Tuning a nanobody against a DUF4440 domain protein

The starting design was a 114-residue nanobody, modelled with its three CDR loops and part of its framework against a DUF4440 domain-containing protein from Roseobacteraceae. All structures and binding outcomes here came from computation, not experiment.

Target: MRVFALLLALVFPLTAQAQTNDTSNPIIARMAALVDAYNAQDLQAIGAIYHPEAALFAPGEAAILGREAIMQHYADAIAAGATEVQFRTFDIRPSEIMAVEIGETVVQVSGTGVVTRYMHVWEVDGDQILLTRDMYHVLGTQ

Starting nanobody: DVQLQESGGGLVQAGGSLRLSCAASGSDLRNAVVGWWRQAPGKEREFVARILLGEARYLADSVKGRFTISIDSAENTLALQMNRLKPEDTAVYYCFALSSGSYWGQGTQVTVSS

Structure prediction before any mutation:
């Protein structure tokens, strides 16, 4: 039995009932749109969430730079069977041009729920709000 | 859904002041990105000022020190106080809100005479 088993015991947030996602908040609405696009396997809609110069930092991987590479990363995840994403936003800290969002996802991978914690940096760009930095790590499985 | 209605535009002499208001229904302005954009004749619409989630204010460089943006929570209205107006401030001013979607008002004309 490996050290990894201890991490799994700490991970599972209970149900999604801990906090309701309020999609009248523009950042939560954009995260919901990302999740909906992923669950519909709509790569163009996924890409539209990200800033053209966005960066994605996935666990154990080199940085994924730019909208096109990020869309390919999502395409690869879908092809590998990562589906049925749910999310919950815990915190949003706004600043003059950016806001930081902290939350968690559950992603189904071959019938196993993989729990992640993410930090998102959103940028207000004109009349849009776009995801510029996306970093996450795996908390465990359920 | 969300409706935005601007008021307070008009004609003013250079150096004068105007206060624009934007009445909102269907959304709490403190839970949105709200602001003002303007469009002068023959020009593209340009950013003036915004408030992010009732907290973080940001103003375009061209209006810093002259314009103030605020929310009246009791009336759910967005305001733009415009002081020391210049002819270059002449434009149609649009209220903008980003919440569940993007919403624009119909615009109000501001004309600054020399």
């Amino acid at each position: 039995m490996r050290v990894f088993a201890l991490l799994l015991a700490l991970v599972f947030p209970l149900t999604a009932q801990a906090q309701t996602n309020d999609t009248s908040n523009p950042i939560i609405a954009r995260m919901a749109a990302l999740v909906d696009a992923y669950n519909a396997q709509d790569l163009q809609a996924i890409g539209a969430i990200y800033h053209p110069e966005a960066a994605l930092f996935a666990p154990g991987e080199a940085a994924i730079l730019g909208r096109e590479a990020i869309m390919q990363h999502y395409a690869d995840a879908i092809a590998a069977g990562a589906t049925e994403v749910q999310f919950r936003t815990f915190d949003i800290r706004p600043s003059e041009i950016m806001a930081v969002e902290i939350g968690e996802t559950v992603v189904q991978v071959s019938g196993t729920g993989v729990v992640t914690r993410y930090m998102h940096v959103w940028e207000v760009d004109g009349d849009q709000i776009l995801l510029t930095r996306d970093m996450y790590h795996v908390l465990g499985t359920q | 859904d969300v409706q935005l209605q601007e008021s307070g535009g008009g004609l003013v002499q250079a150096g004068g002041s105007l206060r624009l208001s934007c009445a909102a229904s269907g959304s709490d302005l403190r839970n949105a990105v709200v602001g003002w954009w303007r469009q002068a004749p023959g020009k593209e619409r340009e950013f003036v000022a915004r408030i992010l989630l009732g907290e973080a204010r940001y103003l375009a460089d061209s209006v810093k020190g002259r314009f103030t943006i605020s929310i009246d929570s009791a009336e759910n209205t967005l305001a733009l106080q415009m002081n020391r107006l210049k002819p270059e401030d002449t434009a149609v001013y649009y209220c903008f809100a980003l919440s569940s979607g993007s919403y624009w008002g119909q615009g109000t004309q501001v004309t600054v005479s020399s």

Residues are numbered sequentially along each chain, not by an antibody scheme. In CDR1, Asn31 hydrogen-bonded to the target loop spanning Asp22 to Asn25. CDR2 lay along target Pro94 to Ile97 and also reached Pro26 and Val124. In CDR3, Leu98 rested on target Pro26, Gln128 and Ile129, while Phe96 joined framework residues Trp37 and Trp104 around the target's Gly126 and Asp127. Each round tested one swap against the parent sequence, meaning the best design up to that point.

The first round put alanine in place of Leu53, a CDR2 residue lying against target Pro26 and Pro94. Predicted binding was sharply reduced, and the variant had no reliable docked position. A lone methyl group probably could not span the two proline rings as leucine had.

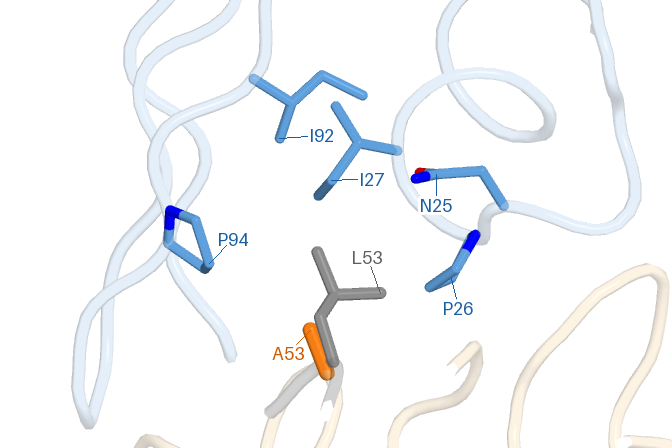
Alanine in place of Leu53 near target Pro26, Ile92 and Pro94, with the old side chain gray, the new one orange and target residues blue. Dashes in these pictures mark polar contacts in a single prediction; a bond that most other predictions lack is treated as absent in the text.

Next came isoleucine in place of Val33, which sat in CDR1 and only grazed target Pro26. Predicted affinity increased, and this became the parent sequence. Ile33 made firm contact with the proline, suggesting that its extra carbon closed a small gap while keeping the surface nonpolar.

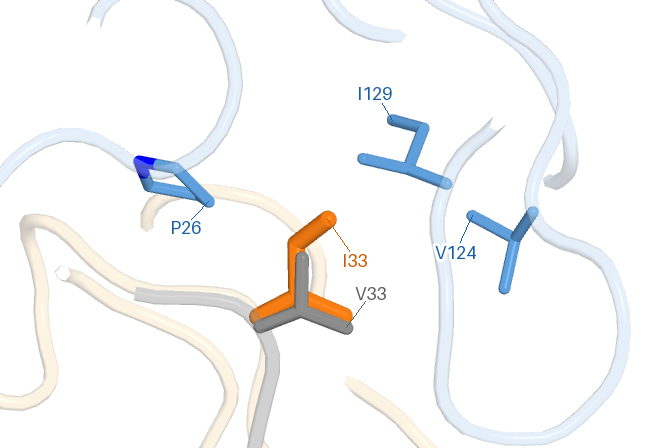
Isoleucine in place of Val33, with target Pro26, Val124 and Ile129.

Round three tried threonine in place of Asn31, whose hydrogen bonds went to target Asp22, Ser24 and Asn25. The swap was expected to hurt binding and was dropped. Threonine merely brushed target Ser24, Asn25 and Pro26. Its hydroxyl apparently could not replace an amide, which reaches farther and offers separate donor and acceptor groups.

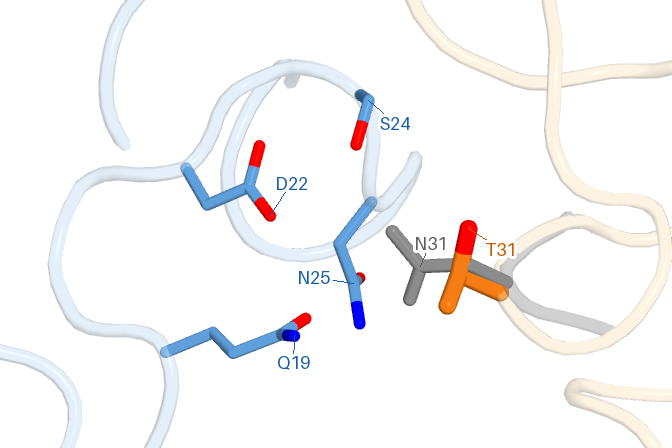
Threonine in place of Asn31, with target Gln19, Asp22, Ser24 and Asn25.

In CDR2, glutamate in place of Arg50 changed a side chain that leaned on target Val124. Predicted affinity fell steeply, and no trustworthy complex emerged. The swap shortened the side chain and put a negative charge near target Glu96, either of which could have been responsible.

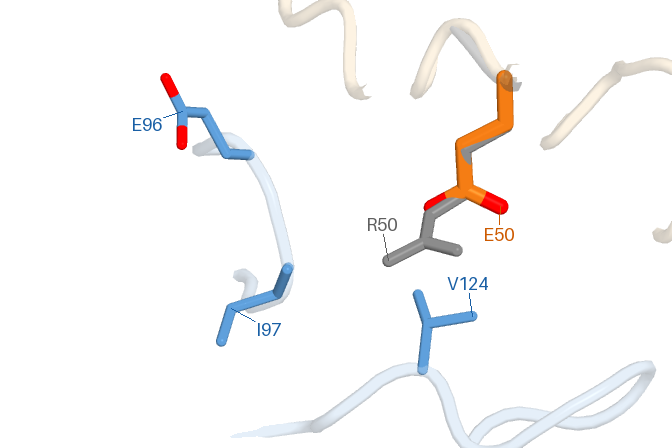
Glutamate in place of Arg50, overlaid on the parent's pose beside target Glu96, Ile97 and Val124.

Round five moved to CDR3, with methionine in place of Ser99, which lightly touched target Thr23 through Pro26, along with Ala29. Predicted binding was greatly reduced, leaving the nanobody's placement uncertain. With so many neighbours close by, there may have been no room for a long side chain.

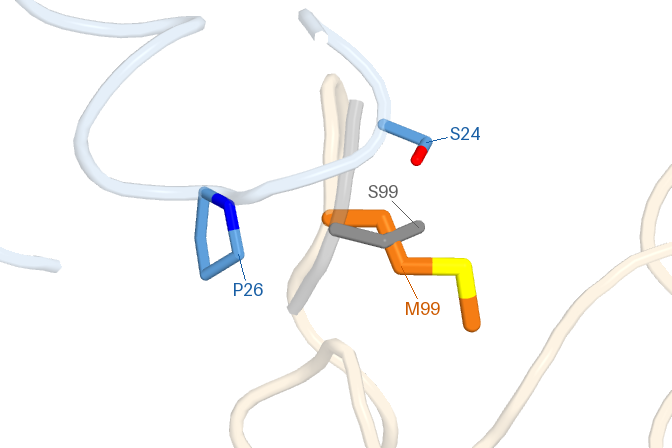
Methionine in place of Ser99, with target Ser24 and Pro26.

Threonine in place of Ile33 then altered the binder's new contact with target Pro26. This was expected to hurt binding badly, and the model found no convincing arrangement. Threonine is about the size of the valine tolerated here earlier, so its polar hydroxyl was a likelier culprit than size alone.

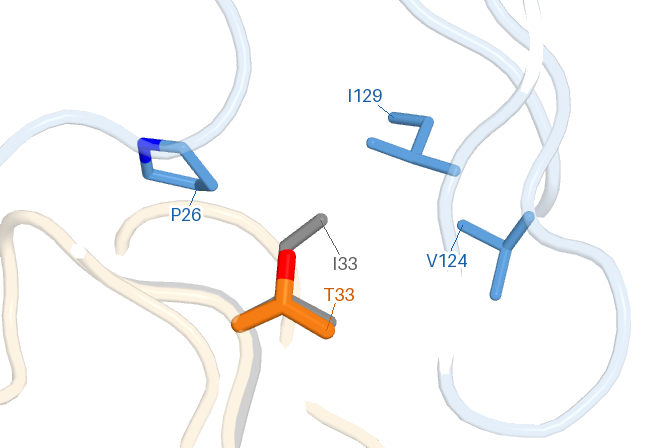
Threonine in place of Ile33, overlaid on the parent's pose beside target Pro26, Val124 and Ile129.

Round seven placed aspartate at the binder's Ser99, still in light contact with the stretch around target Ser24. Predicted affinity dropped a long way, with no dependable binding geometry. Aspartate is larger than serine and costly to strip of water, a plausible double handicap in a tight spot.

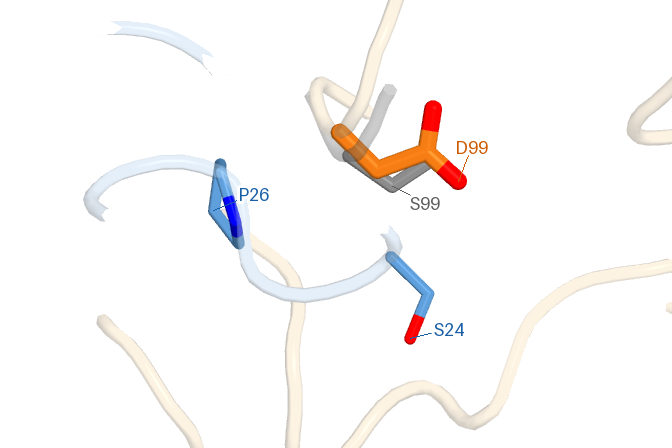
Aspartate in place of Ser99, with target Ser24 and Pro26.

Back in CDR1, serine in place of Asn31 again tested the hydrogen bonds to target Asp22, Ser24 and Asn25. Predicted binding was reduced. Like threonine, serine only skimmed the target and seemed too short to keep those bonds. The binder's Leu52 gained contact with target Glu96, but that did not make up the loss.

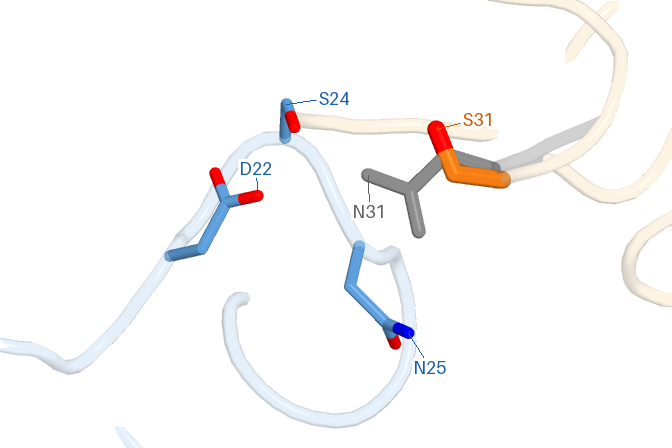
Serine in place of Asn31, with target Asp22, Ser24 and Asn25.

Round nine used glutamate in place of Asn31, facing the same polar target loop. The predicted loss of affinity was large, and the variant could not be docked with confidence. Glutamate lacks the amide's hydrogen-bond donor, and its longer reach may have pushed a negative charge toward target Asp22.

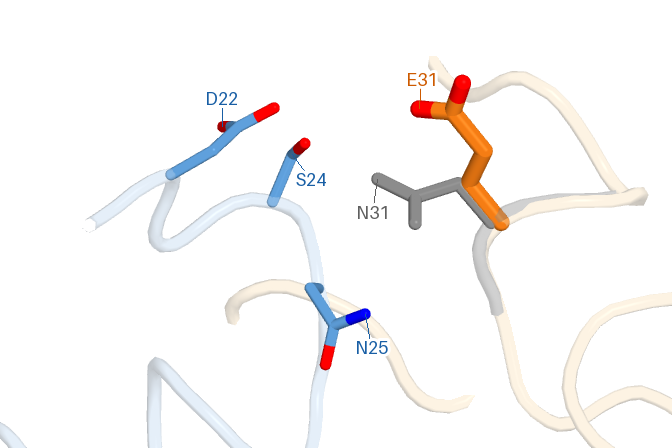
Glutamate in place of Asn31, with target Asp22, Ser24 and Asn25.

Aspartate in place of Arg50 revisited the CDR2 contact with target Val124. Predicted binding was heavily reduced, again without a credible complex. Both acids had now fared alike here, consistent with repulsion from target Glu96, though neither separated the effect of charge from the loss of arginine's length.

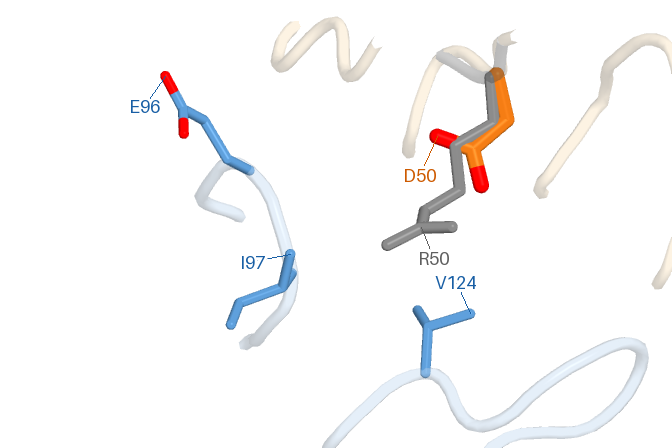
Aspartate in place of Arg50, overlaid on the parent's pose beside target Glu96, Ile97 and Val124.

Round eleven put tryptophan in place of Phe96, the CDR3 ring resting on target Asp127. Predicted affinity increased greatly, and Trp96 joined Ile33 in the parent sequence. The new ring stayed on Asp127, and the binder's Trp37 now met that residue too, although its Ser102 lost a hydrogen bond to the Asp127 backbone. The broader ring probably helped the aromatic side chains fit more snugly around this target turn.

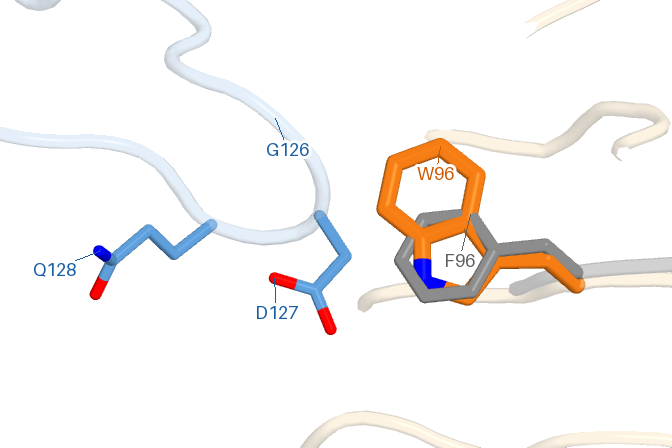
Tryptophan in place of Phe96, with target Gly126, Asp127 and Gln128.

On this parent came aspartate in place of Asn31, which was now hydrogen-bonded to target Asp22 and Ser24. Predicted affinity decreased. Asp31 made only glancing contact with target Ser24, Asn25 and Pro26. Because aspartate nearly matches asparagine in shape, the result pointed to chemistry: a donor had been traded for a negative charge beside an acidic target residue.

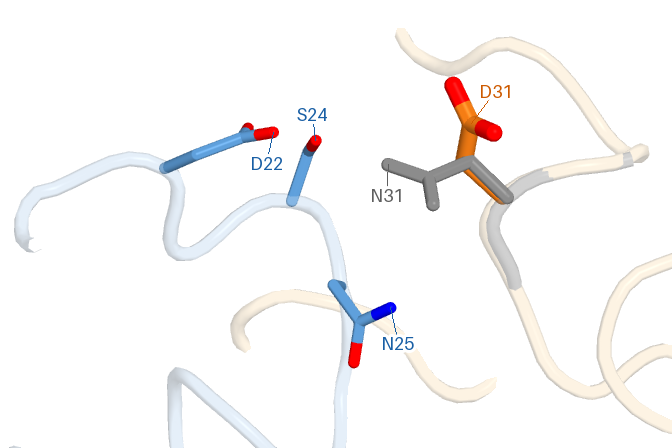
Aspartate in place of Asn31, with target Asp22, Ser24 and Asn25.

Round thirteen tried tryptophan in place of Ser99, which by then sat against target Ser24. The swap was expected to hurt severely, and the binding mode became unclear. As with methionine and aspartate, crowding was a likely cause.

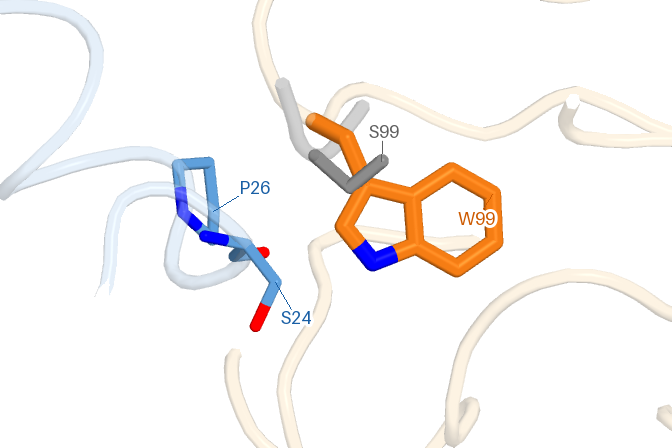
Tryptophan in place of Ser99, with target Ser24 and Pro26.

Alanine in place of Ser99 probed the same contact with target Ser24. Predicted binding was reduced, though less than with the larger replacements. Alanine kept only faint contacts with target Thr23 through Pro26 and Ala29. A small side chain seemed to preserve the docking, while serine's hydroxyl apparently added something that a methyl group could not.

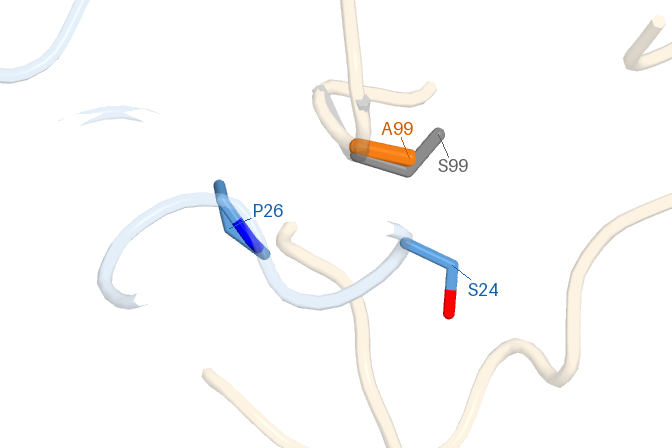
Alanine in place of Ser99, with target Ser24 and Pro26.

Round fifteen brought asparagine in place of Ala32, a CDR1 residue just within reach of target Pro26. Predicted binding was improved, and Asn32 was carried forward. It hydrogen-bonded to the backbone of target Ser24, and the binder's Ser99 began doing so too, while its Leu53 lost contact with target Pro26. The added bonds probably anchored the target loop well enough to outweigh that loss.

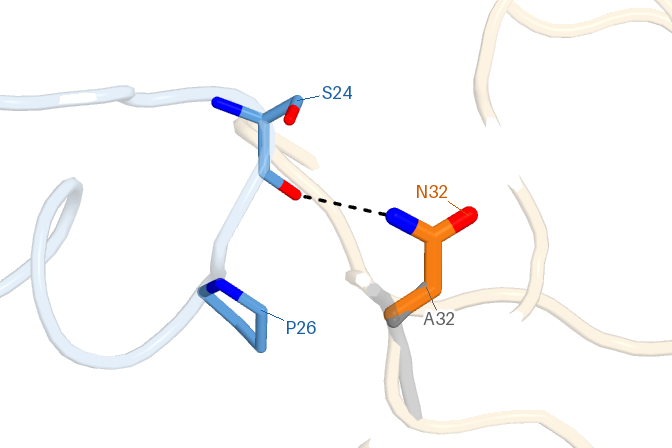
Asparagine in place of Ala32, with target Ser24 and Pro26.

Threonine in place of Ile33, still seated on target Pro26, was then tried on the updated parent. Once more predicted affinity plunged and no reliable complex formed. Trp96 and Asn32 did not rescue it, strengthening the inference that this position needed a nonpolar side chain.

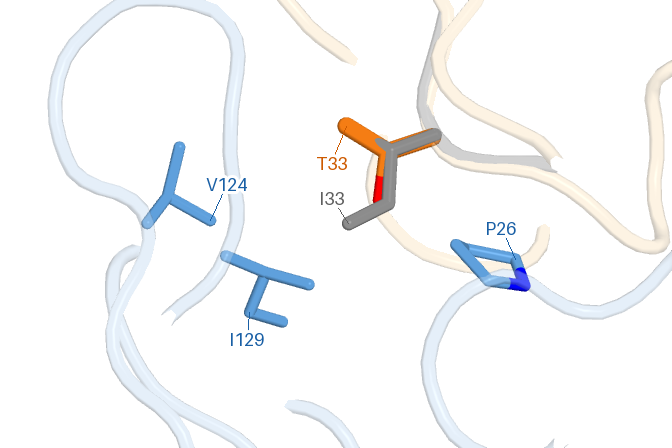
Threonine in place of Ile33, overlaid on the parent's pose beside target Pro26, Val124 and Ile129.

Round seventeen reversed a CDR2 charge with arginine in place of Glu55, which lay on target Pro94. Predicted binding was essentially unchanged, so the parent sequence kept its glutamate. Arg55 held the proline contact but brought its positive charge near target Arg93. The contact may have depended mainly on the carbon stem that both side chains share.

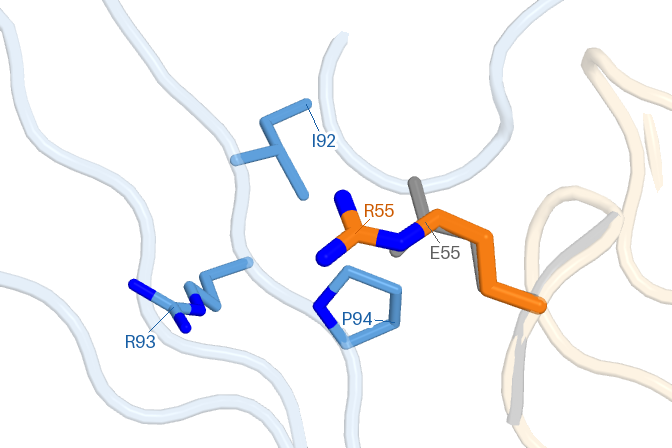
Arginine in place of Glu55, with target Ile92, Arg93 and Pro94.

Glutamate in place of Leu53 changed a CDR2 residue now nestled against target Ile92 and Pro94. Predicted binding was far weaker, with no well-defined docked position. A carboxylate was probably a poor partner for this hydrophobic patch. Together with the alanine result, it suggested a need for both bulk and nonpolar character.

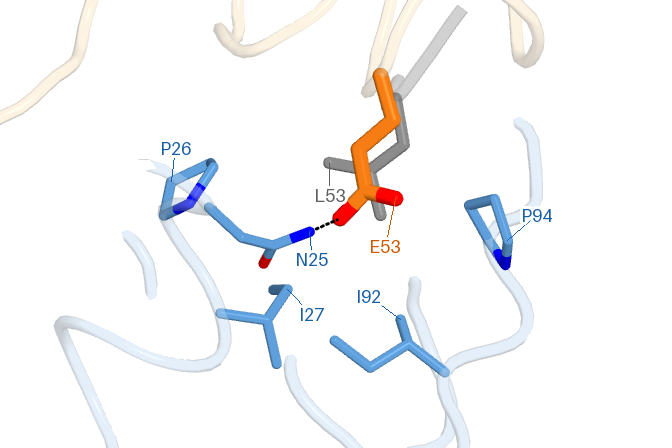
Glutamate in place of Leu53, with target Pro26, Ile92 and Pro94.

The best design overall carried isoleucine in place of Val33, tryptophan in place of Phe96 and asparagine in place of Ala32. Its interface was modelled with confidence, and its predicted binding was much improved over the start.

Final nanobody: DVQLQESGGGLVQAGGSLRLSCAASGSDLRNNIVGWWRQAPGKEREFVARILLGEARYLADSVKGRFTISIDSAENTLALQMNRLKPEDTAVYYCWALSSGSYWGQGTQVTVSS

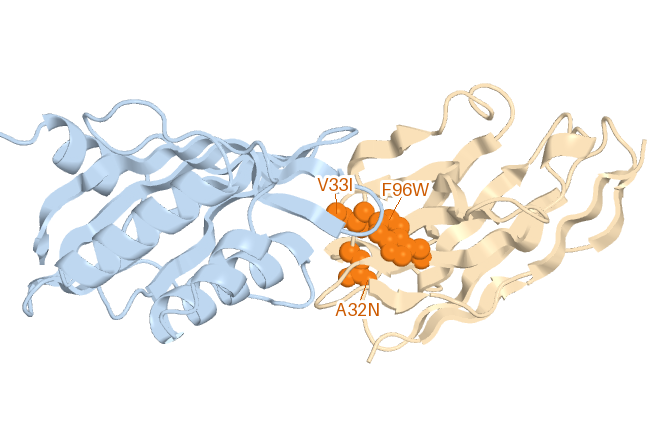
The final complex, with the target pale blue, the binder pale orange and the side chains that differ from the start as orange spheres.

For this target, the predictions favored sizeable nonpolar side chains on its prolines: binder Ile33 on Pro26, and binder Leu53 on Ile92 and Pro94. The turn at target Asp127 suited a broad aromatic ring, with binder Trp96 making the largest predicted gain. The binder's Trp37, Leu52, Tyr58, Leu98 and Trp104 also lined the interface, but were never varied.

The target loop around Asp22 and Ser24 favored neutral hydrogen-bonding partners, namely asparagines at binder positions 31 and 32 and a small serine at 99. Arginine was preferred at binder position 50, where it lay on target Val124 and bonded to the Glu96 backbone, while position 55 accepted either charge. The predictions argued against acids at binder positions 31, 50, 53 and 99, against short hydroxyl side chains at 31 and 33, against shrinking Leu53, and against anything bulkier than serine at 99.